# Shaping a minibinder for a universal stress protein

The target is a universal stress protein from Halorussus.

Target sequence: MNVLIPVRFPLTDRNKRALERALSLIDDDPMALVTVLHLNSYPDDERVTRRDLRTVVEREYGDVRADYITRDGFLIEEAVLEEASREEITHVVISEARRRKWVDSLLELLDVSVDIESYLRANLDIELVVVP

Starting binder sequence: MKKKVSKKDRKFIKEAKDGWRKFAKMVAYNGEPTEKQEKYGKAVVKLLKKMKSLSKKEQAEEIRKFLEKMEKLENN

A model of the two together, with the target as the first chain:
Amino acid sequence: MNVLIPVRFPLTDRNKRALERALSLIDDDPMALVTVLHLNSYPDDERVTRRDLRTVVEREYGDVRADYITRDGFLIEEAVLEEASREEITHVVISEARRRKWVDSLLELLDVSVDIESYLRANLDIELVVVP
Amino acid sequence: MKKKVSKKDRKFIKEAKDGWRKFAKMVAYNGEPTEKQEKYGKAVVKLLKKMKSLSKKEQAEEIRKFLEKMEKLENN
Repeated sequence: MNVLIPVRFPLTDRNKRALERALSLIDDDPMALVTVLHLNSYPDDERVTRRDLRTVVEREYGDVRADYITRDGFLIEEAVLEEASREEITHVVISEARRRKWVDSLLELLDVSVDIESYLRANLDIELVVVP
Repeated sequence: MKKKVSKKDRKFIKEAKDGWRKFAKMVAYNGEPTEKQEKYGKAVVKLLKKMKSLSKKEQAEEIRKFLEKMEKLENN
């Protein structure tokens, strides 16, 4: 079992709940692991490294069975699909989205549906877990 | 002439909106917006609201003004 989870940096409260769910899925299998993914999408000039991800996760949860990866790109749903196409990934865990009001206005005015859950369910062949 | 200008304006508007759709998705999912992203995003919201009452020709002109203004701010 290998559980893919996309996270922000630093971890949000929603990321923590989702990561805790992912860790609970692997708890009973010592060969299972969580793959923590961060997408560097250039909202700032500082790039998040695998070591940065490991540091914040281990600070919160101690030594856990996890791999850490980063990707460059703009769209998290595409990064998730690309990583989930690897044969070893068996589950995807995502957080429910929370957005600022002006972002909702922008999406509405552009007639864009940003429903990552529906998008992933339509395109993933593996189990998707959405954590409130 | 109007027909030809309208097709060029429609393509330009579509391309601008497609770029903003990518920006909107990125901001919605990848992290808290930076101060620069929030300022830019709010300006785009204001422009899009204004465009709802404009002709395609007027929309294209407003987008050109907006993009020129944003480029100047970015270079400063």

Every structure and binding outcome here comes from computation, and none has been measured.

## The first helix

The first mutant changes binder Lys22, which has no steady contact with the target, to Leu. Should we expect a stronger binder than the starting design, or a weaker one?

Prediction: Neither; it binds about equally well. Leucine reaches target Phe74 and Leu75, but to no evident benefit, so the starting design remains the running best.

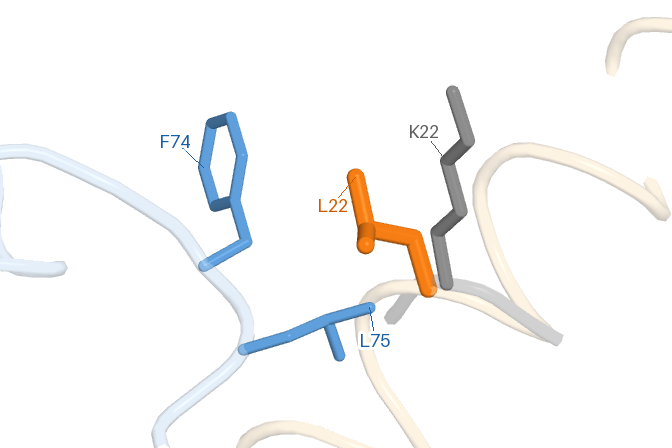
Binder Lys22 (gray) to Leu (orange), with target Phe74 and Leu75 in blue. Here and below, any dashes link polar atoms that lie close in one sampled model; only those that persist from model to model count as bonds in the text.

Binder Tyr29 lies against target Ile76, Val114 and Ile116, and hydrogen-bonds to the backbone of Asp115 and Ile116. Its own backbone bonds to target Arg8. Would Tyr29 to Asn be expected to bind less well?

Prediction: No, about as well. Asparagine keeps the contact with target Ile116 and hydrogen-bonds to Glu77, while binder Asn30 meets target Ile76. These gains may offset losing the ring. Tyrosine stays.

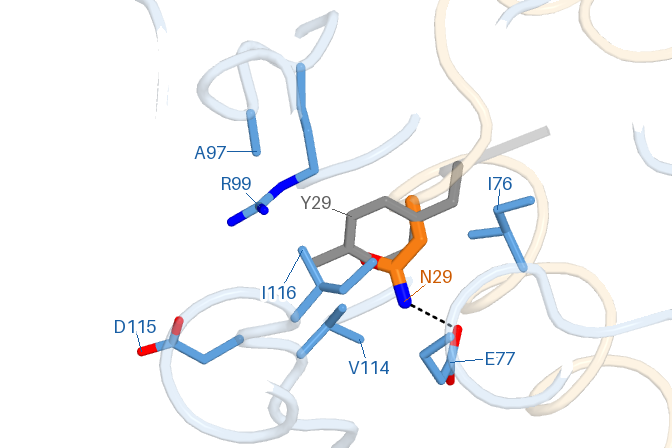
Binder Tyr29 to Asn, with target Ile76, Glu77, Val114, Asp115 and Ile116.

Binder Tyr29 to Phe keeps the ring that touches those target side chains and removes the hydroxyl. Is that favourable or unfavourable?

Prediction: Neither; it looks neutral and is not kept. Phenylalanine touches target Pro6, Ile76 and Ile116 without hydrogen bonds, suggesting that tyrosine's bonds are dispensable here.

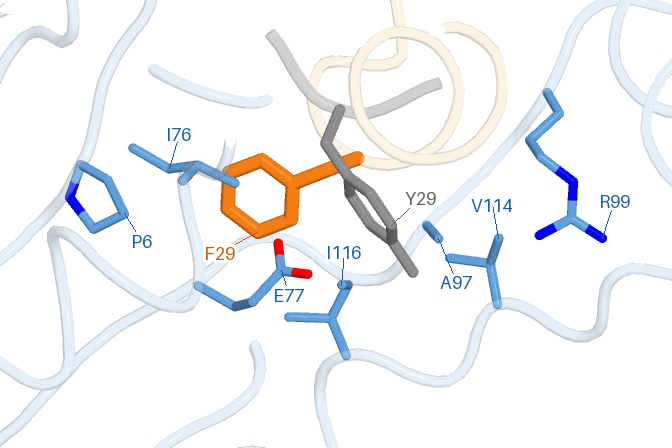
Binder Tyr29 to Phe, with target Pro6, Ile76, Val114 and Ile116.

## Polar side chains along the helices

Binder Gln37, in the second helix, only grazes target Tyr42 and Trp102. In which direction does Gln37 to Glu shift predicted affinity?

Prediction: Upward, and this mutant becomes the running best. Glutamate forms a salt bridge with target Arg8 and a hydrogen bond with Tyr42. Elsewhere, the backbone of binder Gly31 bonds to target Arg8, and binder Lys22 meets target Leu75. Giving the arginine a negative partner probably explains the gain, which comes despite binder Glu74 approaching the like-charged target Asp44.

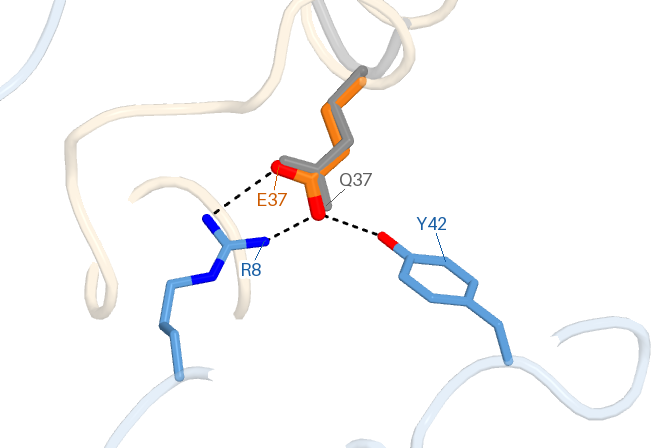
Binder Gln37 to Glu, with target Arg8 and Tyr42 and the old binder overlaid on the new pose.

Next door, binder Glu38 forms a salt bridge with target Arg100 and rests on Trp102. How does Glu38 to Asp alter the interaction?

Prediction: Its strength is essentially unaltered, and Glu38 stays. The shorter acid preserves both contacts and adds a hydrogen bond to target Trp102, with no apparent advantage.

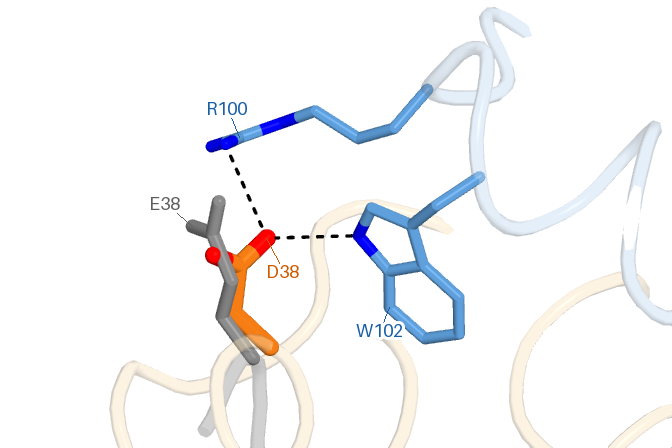
Binder Glu38 to Asp, with target Arg100 and Trp102.

Suppose we reverse the charge facing target Arg100, changing binder Glu38 to Lys. What happens to binding?

Prediction: Probably very little, and the running best stands. Lysine still touches target Trp102, but now puts a positive charge near Arg100. That tolerance suggests the salt bridge from position 38 contributes little.

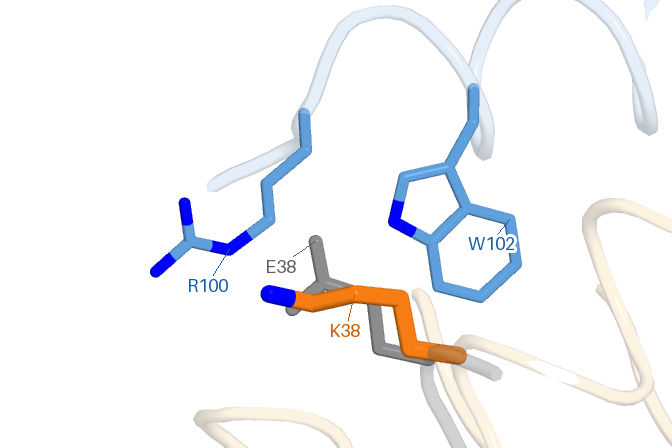
Binder Glu38 to Lys, with target Arg100 and Trp102.

In the first helix, binder Arg21 touches target Leu110 and Val112 and hydrogen-bonds to the Leu110 backbone. Should Arg21 to Asn give a stronger predicted binder or a weaker one?

Prediction: Neither; the two are comparable, and Arg21 stays. Asparagine retains only the contact with target Val112, so arginine's reach seems unnecessary.

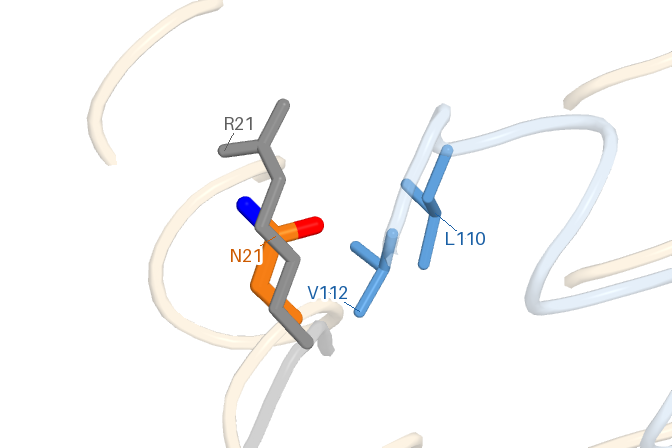
Binder Arg21 to Asn, with target Leu110 and Val112.

Binder Lys42 leans on target Trp102. Would Lys42 to Glu be expected to bind less well than the running best?

Prediction: No, about as well, and lysine is retained. Glutamate touches the same ring, so this contact may depend more on the side chain's carbons than on its charge.

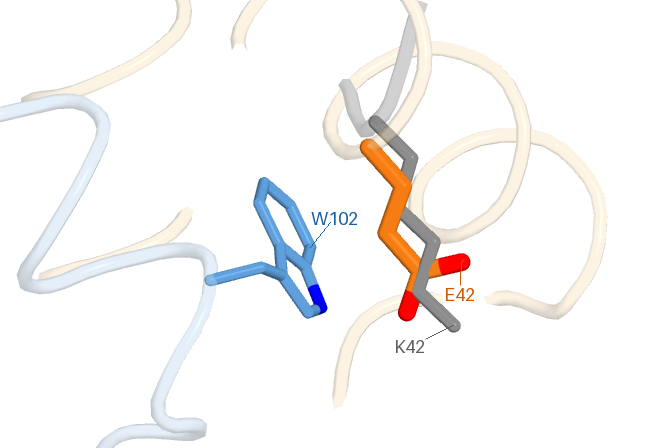
Binder Lys42 to Glu, with target Trp102.

## The first helix and its adjoining loop

With Glu37 in place, binder Tyr29 sits against target Ile76, Val114 and Ile116. Is Tyr29 to Asn favourable or unfavourable in this setting?

Prediction: Strongly favourable, making this the running best. Asn29 itself touches only target Ile116, but binder Asn30 now hydrogen-bonds to the backbone of target Phe74 and Ile76, and binder Glu32 forms a salt bridge with target Arg100. Replacing the ring plausibly lets the loop settle against the target. The same change is neutral with Gln37, so its benefit appears to depend on Glu37.

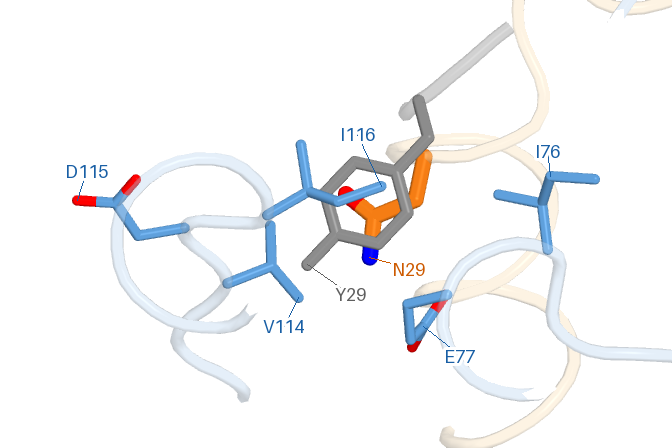
Binder Tyr29 to Asn, with target Ile76, Glu77, Val114 and Ile116.

Given that binder Asn29 touches only target Ile116, which way does Asn29 to Ala move predicted affinity?

Prediction: Sharply downward, so Asn29 stays. Alanine keeps that contact, but binder Asn30 loses its bonds to the target backbone and binder Glu32 loses its salt bridge. Small size alone is apparently insufficient; asparagine may support a particular loop shape.

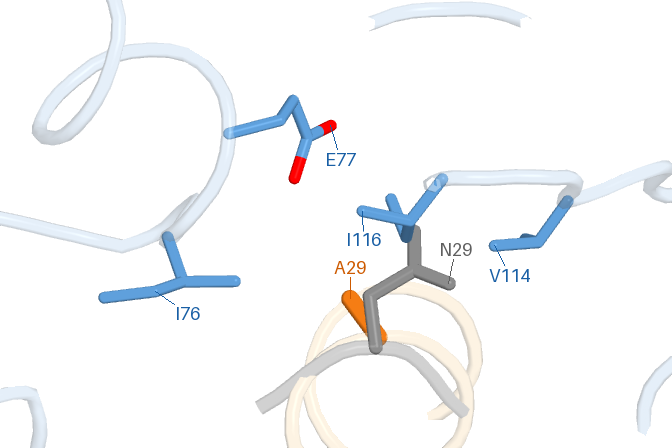
Binder Asn29 to Ala, with target Ile76, Glu77, Val114 and Ile116.

Binder Lys25 lies along target Val112 and Val114. How does Lys25 to Arg alter the interaction?

Prediction: It leaves the strength much the same and is not adopted. Arginine, also long and positive, covers both valines. A new hydrogen bond from binder Asn29 to target Glu77 brings no clear gain.

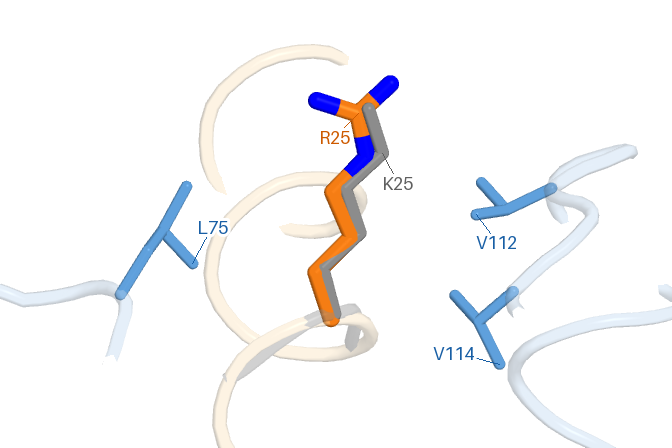
Binder Lys25 to Arg, with target Leu75, Val112 and Val114.

In the running best, binder Lys22 touches target Phe74. Suppose we change Lys22 to Ile; what happens to binding?

Prediction: Probably little, so lysine remains. Isoleucine also touches only target Phe74, and making that contact more hydrophobic seems insufficient to help.

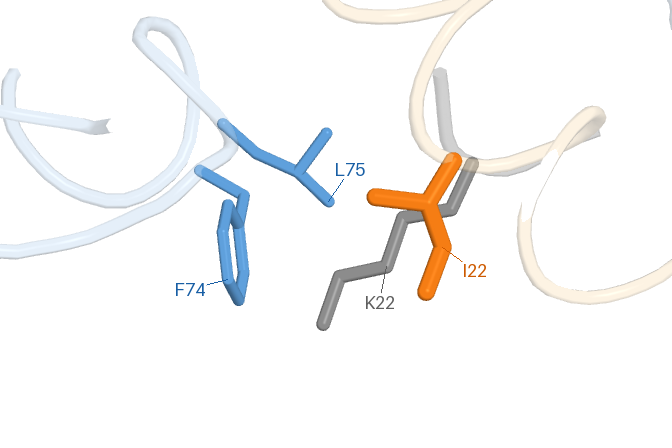
Binder Lys22 to Ile, with target Phe74 and Leu75.

Binder Met26 also rests against target Phe74. Should we expect Met26 to Leu to make a stronger binder or a weaker one?

Prediction: A weaker one, and Met26 stays. Leucine contacts target Tyr42 instead of Phe74, while the binder loop loses Asn30's bonds to the target backbone and Glu32's salt bridge. A branched side chain may fit poorly where flexible methionine lets the loop seat itself.

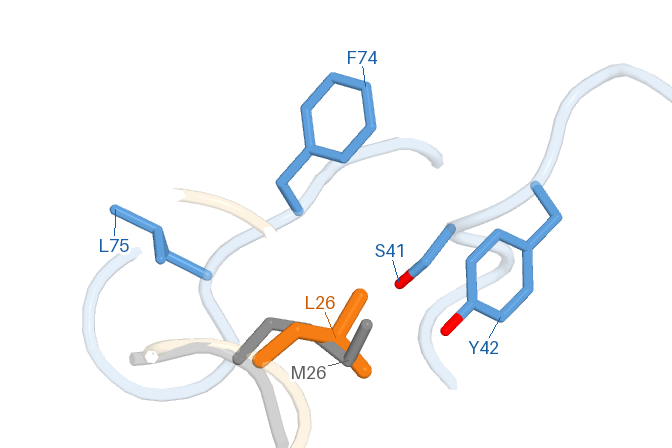
Binder Met26 to Leu, with target Ser41, Tyr42, Phe74 and Leu75.

## Around the target's hydrophobic patches

Binder Lys52 just brushes target Leu109. Would Lys52 to Glu be expected to bind less well?

Prediction: No, about as well, and the running best holds. Glutamate makes the same glancing contact, probably too peripheral for its charge to matter.

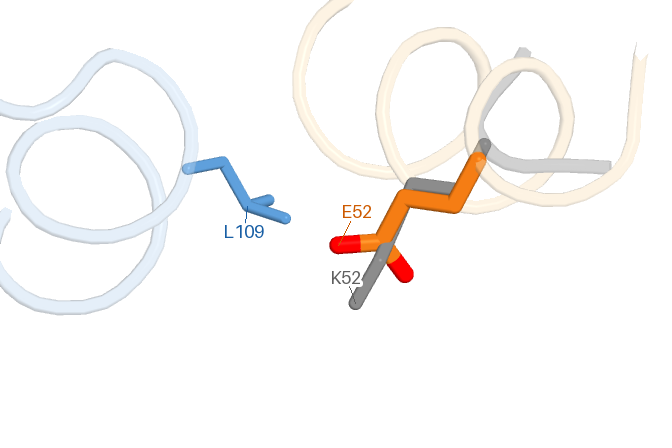
Binder Lys52 to Glu, with target Leu109.

At that same edge beside target Leu109, is binder Lys52 to His favourable or unfavourable?

Prediction: Neither, so Lys52 remains. Histidine has no lasting contact with the target, consistent with this position contributing little.

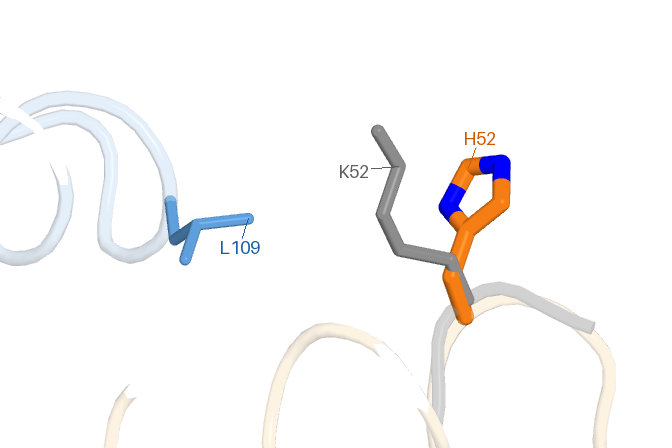
Binder Lys52 to His, with target Leu109.

Return to binder Met26 and its contact with target Phe74. In which direction does Met26 to Tyr shift predicted affinity?

Prediction: Steeply downward, and methionine is kept. Tyrosine lies against target Ser41 and Tyr42 instead. Binder Asn30 loses its bonds to the target backbone, and binder Glu37 loses its packing against target Tyr42. The rigid ring probably disturbs the surrounding fit.

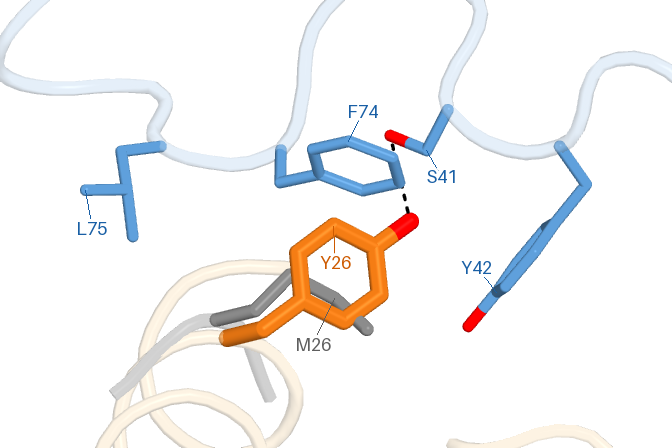
Binder Met26 to Tyr, with target Ser41, Tyr42, Phe74 and Leu75.

Binder Trp20 sits against target Leu110. How does Trp20 to Phe alter the interaction?

Prediction: Its strength hardly moves, and Trp20 stays. Phenylalanine still meets target Leu110, although binder Lys17 no longer does. A smaller aromatic ring seems sufficient.

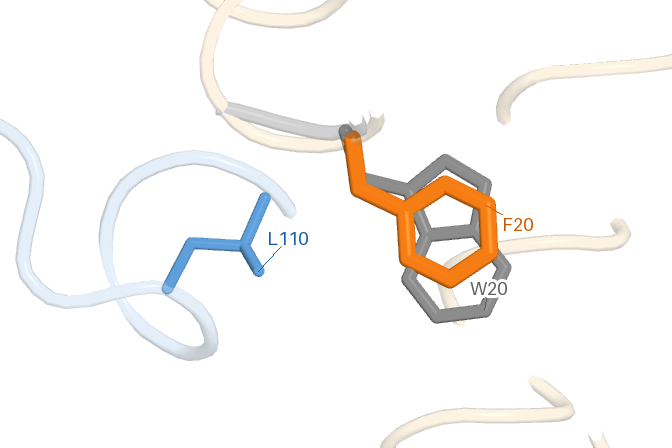
Binder Trp20 to Phe, with target Leu110.

Binder Lys22 still touches target Phe74. Suppose we change Lys22 to Leu with Asn29 and Glu37 present; what happens to binding?

Prediction: It likely improves, and this mutant becomes the running best. Leucine spans target Phe74 and Leu75, whereas isoleucine reaches only Phe74, which may account for the gain. Yet leucine touches both in the first mutant without benefit, so contacts alone do not explain why the background matters.

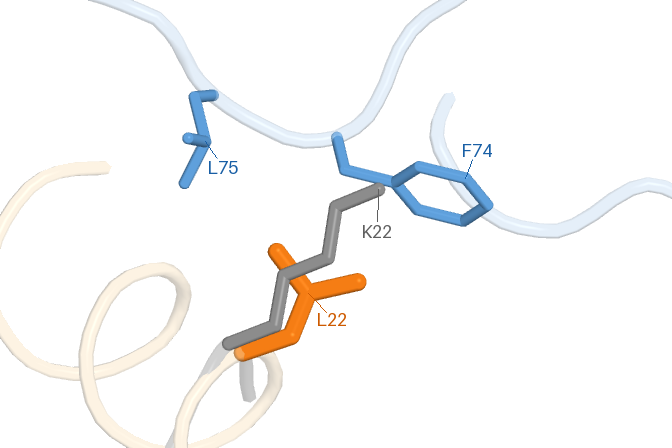
Binder Lys22 to Leu, with target Phe74 and Leu75.

Binder Asn29 touches target Ile116, and Asn29 to Leu puts a hydrophobic side chain of similar shape there. Should we expect a stronger binder or a weaker one?

Prediction: A much weaker one, so Asn29 stays. Leucine touches target Glu77, Val114 and Ile116, but binder Asn30 again loses its bonds to the target backbone. Extra packing apparently cannot make up for unsettling the loop.

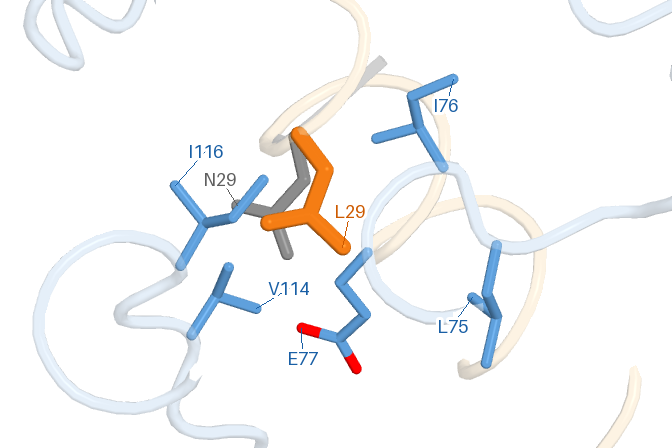
Binder Asn29 to Leu, with target Ile76, Glu77, Val114 and Ile116.

## What the target wants from a binder

The best design carries Gln37 to Glu, Tyr29 to Asn and Lys22 to Leu. It is predicted to bind far better than the starting design, and its interface is modelled with confidence.

Final binder sequence: MKKKVSKKDRKFIKEAKDGWRLFAKMVANNGEPTEKEEKYGKAVVKLLKKMKSLSKKEQAEEIRKFLEKMEKLENN

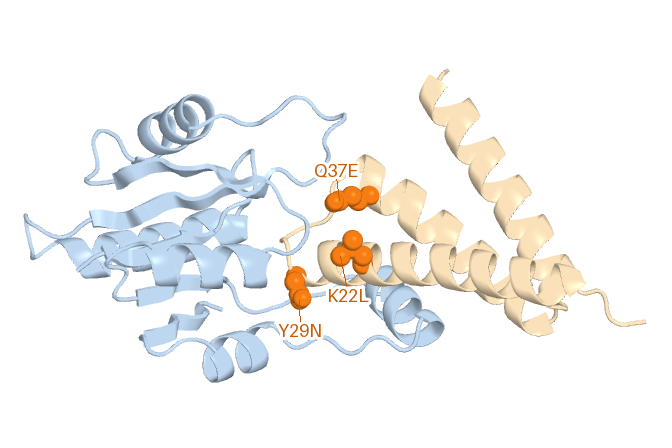
The final complex, with the target in pale blue, the binder in pale orange and the changed side chains as orange spheres.

The predictions favour a hydrophobic face against the target helix bearing Trp102, Leu106, Leu109 and Leu110. Binder Trp20, Phe23, Ala24, Val27, Val44, Val45 and Leu48 supply much of it, though only position 20 is varied, and there phenylalanine serves equally well.

Beside that face, they favour an acid at binder position 37 for target Arg8 and Tyr42, leucine at 22 for target Phe74 and Leu75, and flexible methionine at 26 for target Tyr42 and Phe74. Asparagine at binder position 29 appears to help Asn30 bond to the backbone of target Phe74 and Ile76. These preferences depend on context, since neither Asn29 nor Leu22 helps the starting binder alone.

The changes tried at binder positions 21, 25, 38, 42 and 52 make little predicted difference, even when they reverse a charge. The ones to avoid are leucine or tyrosine at 26 and alanine or leucine at 29: each lowers predicted affinity, and each costs binder Asn30 its hydrogen bonds to the target backbone.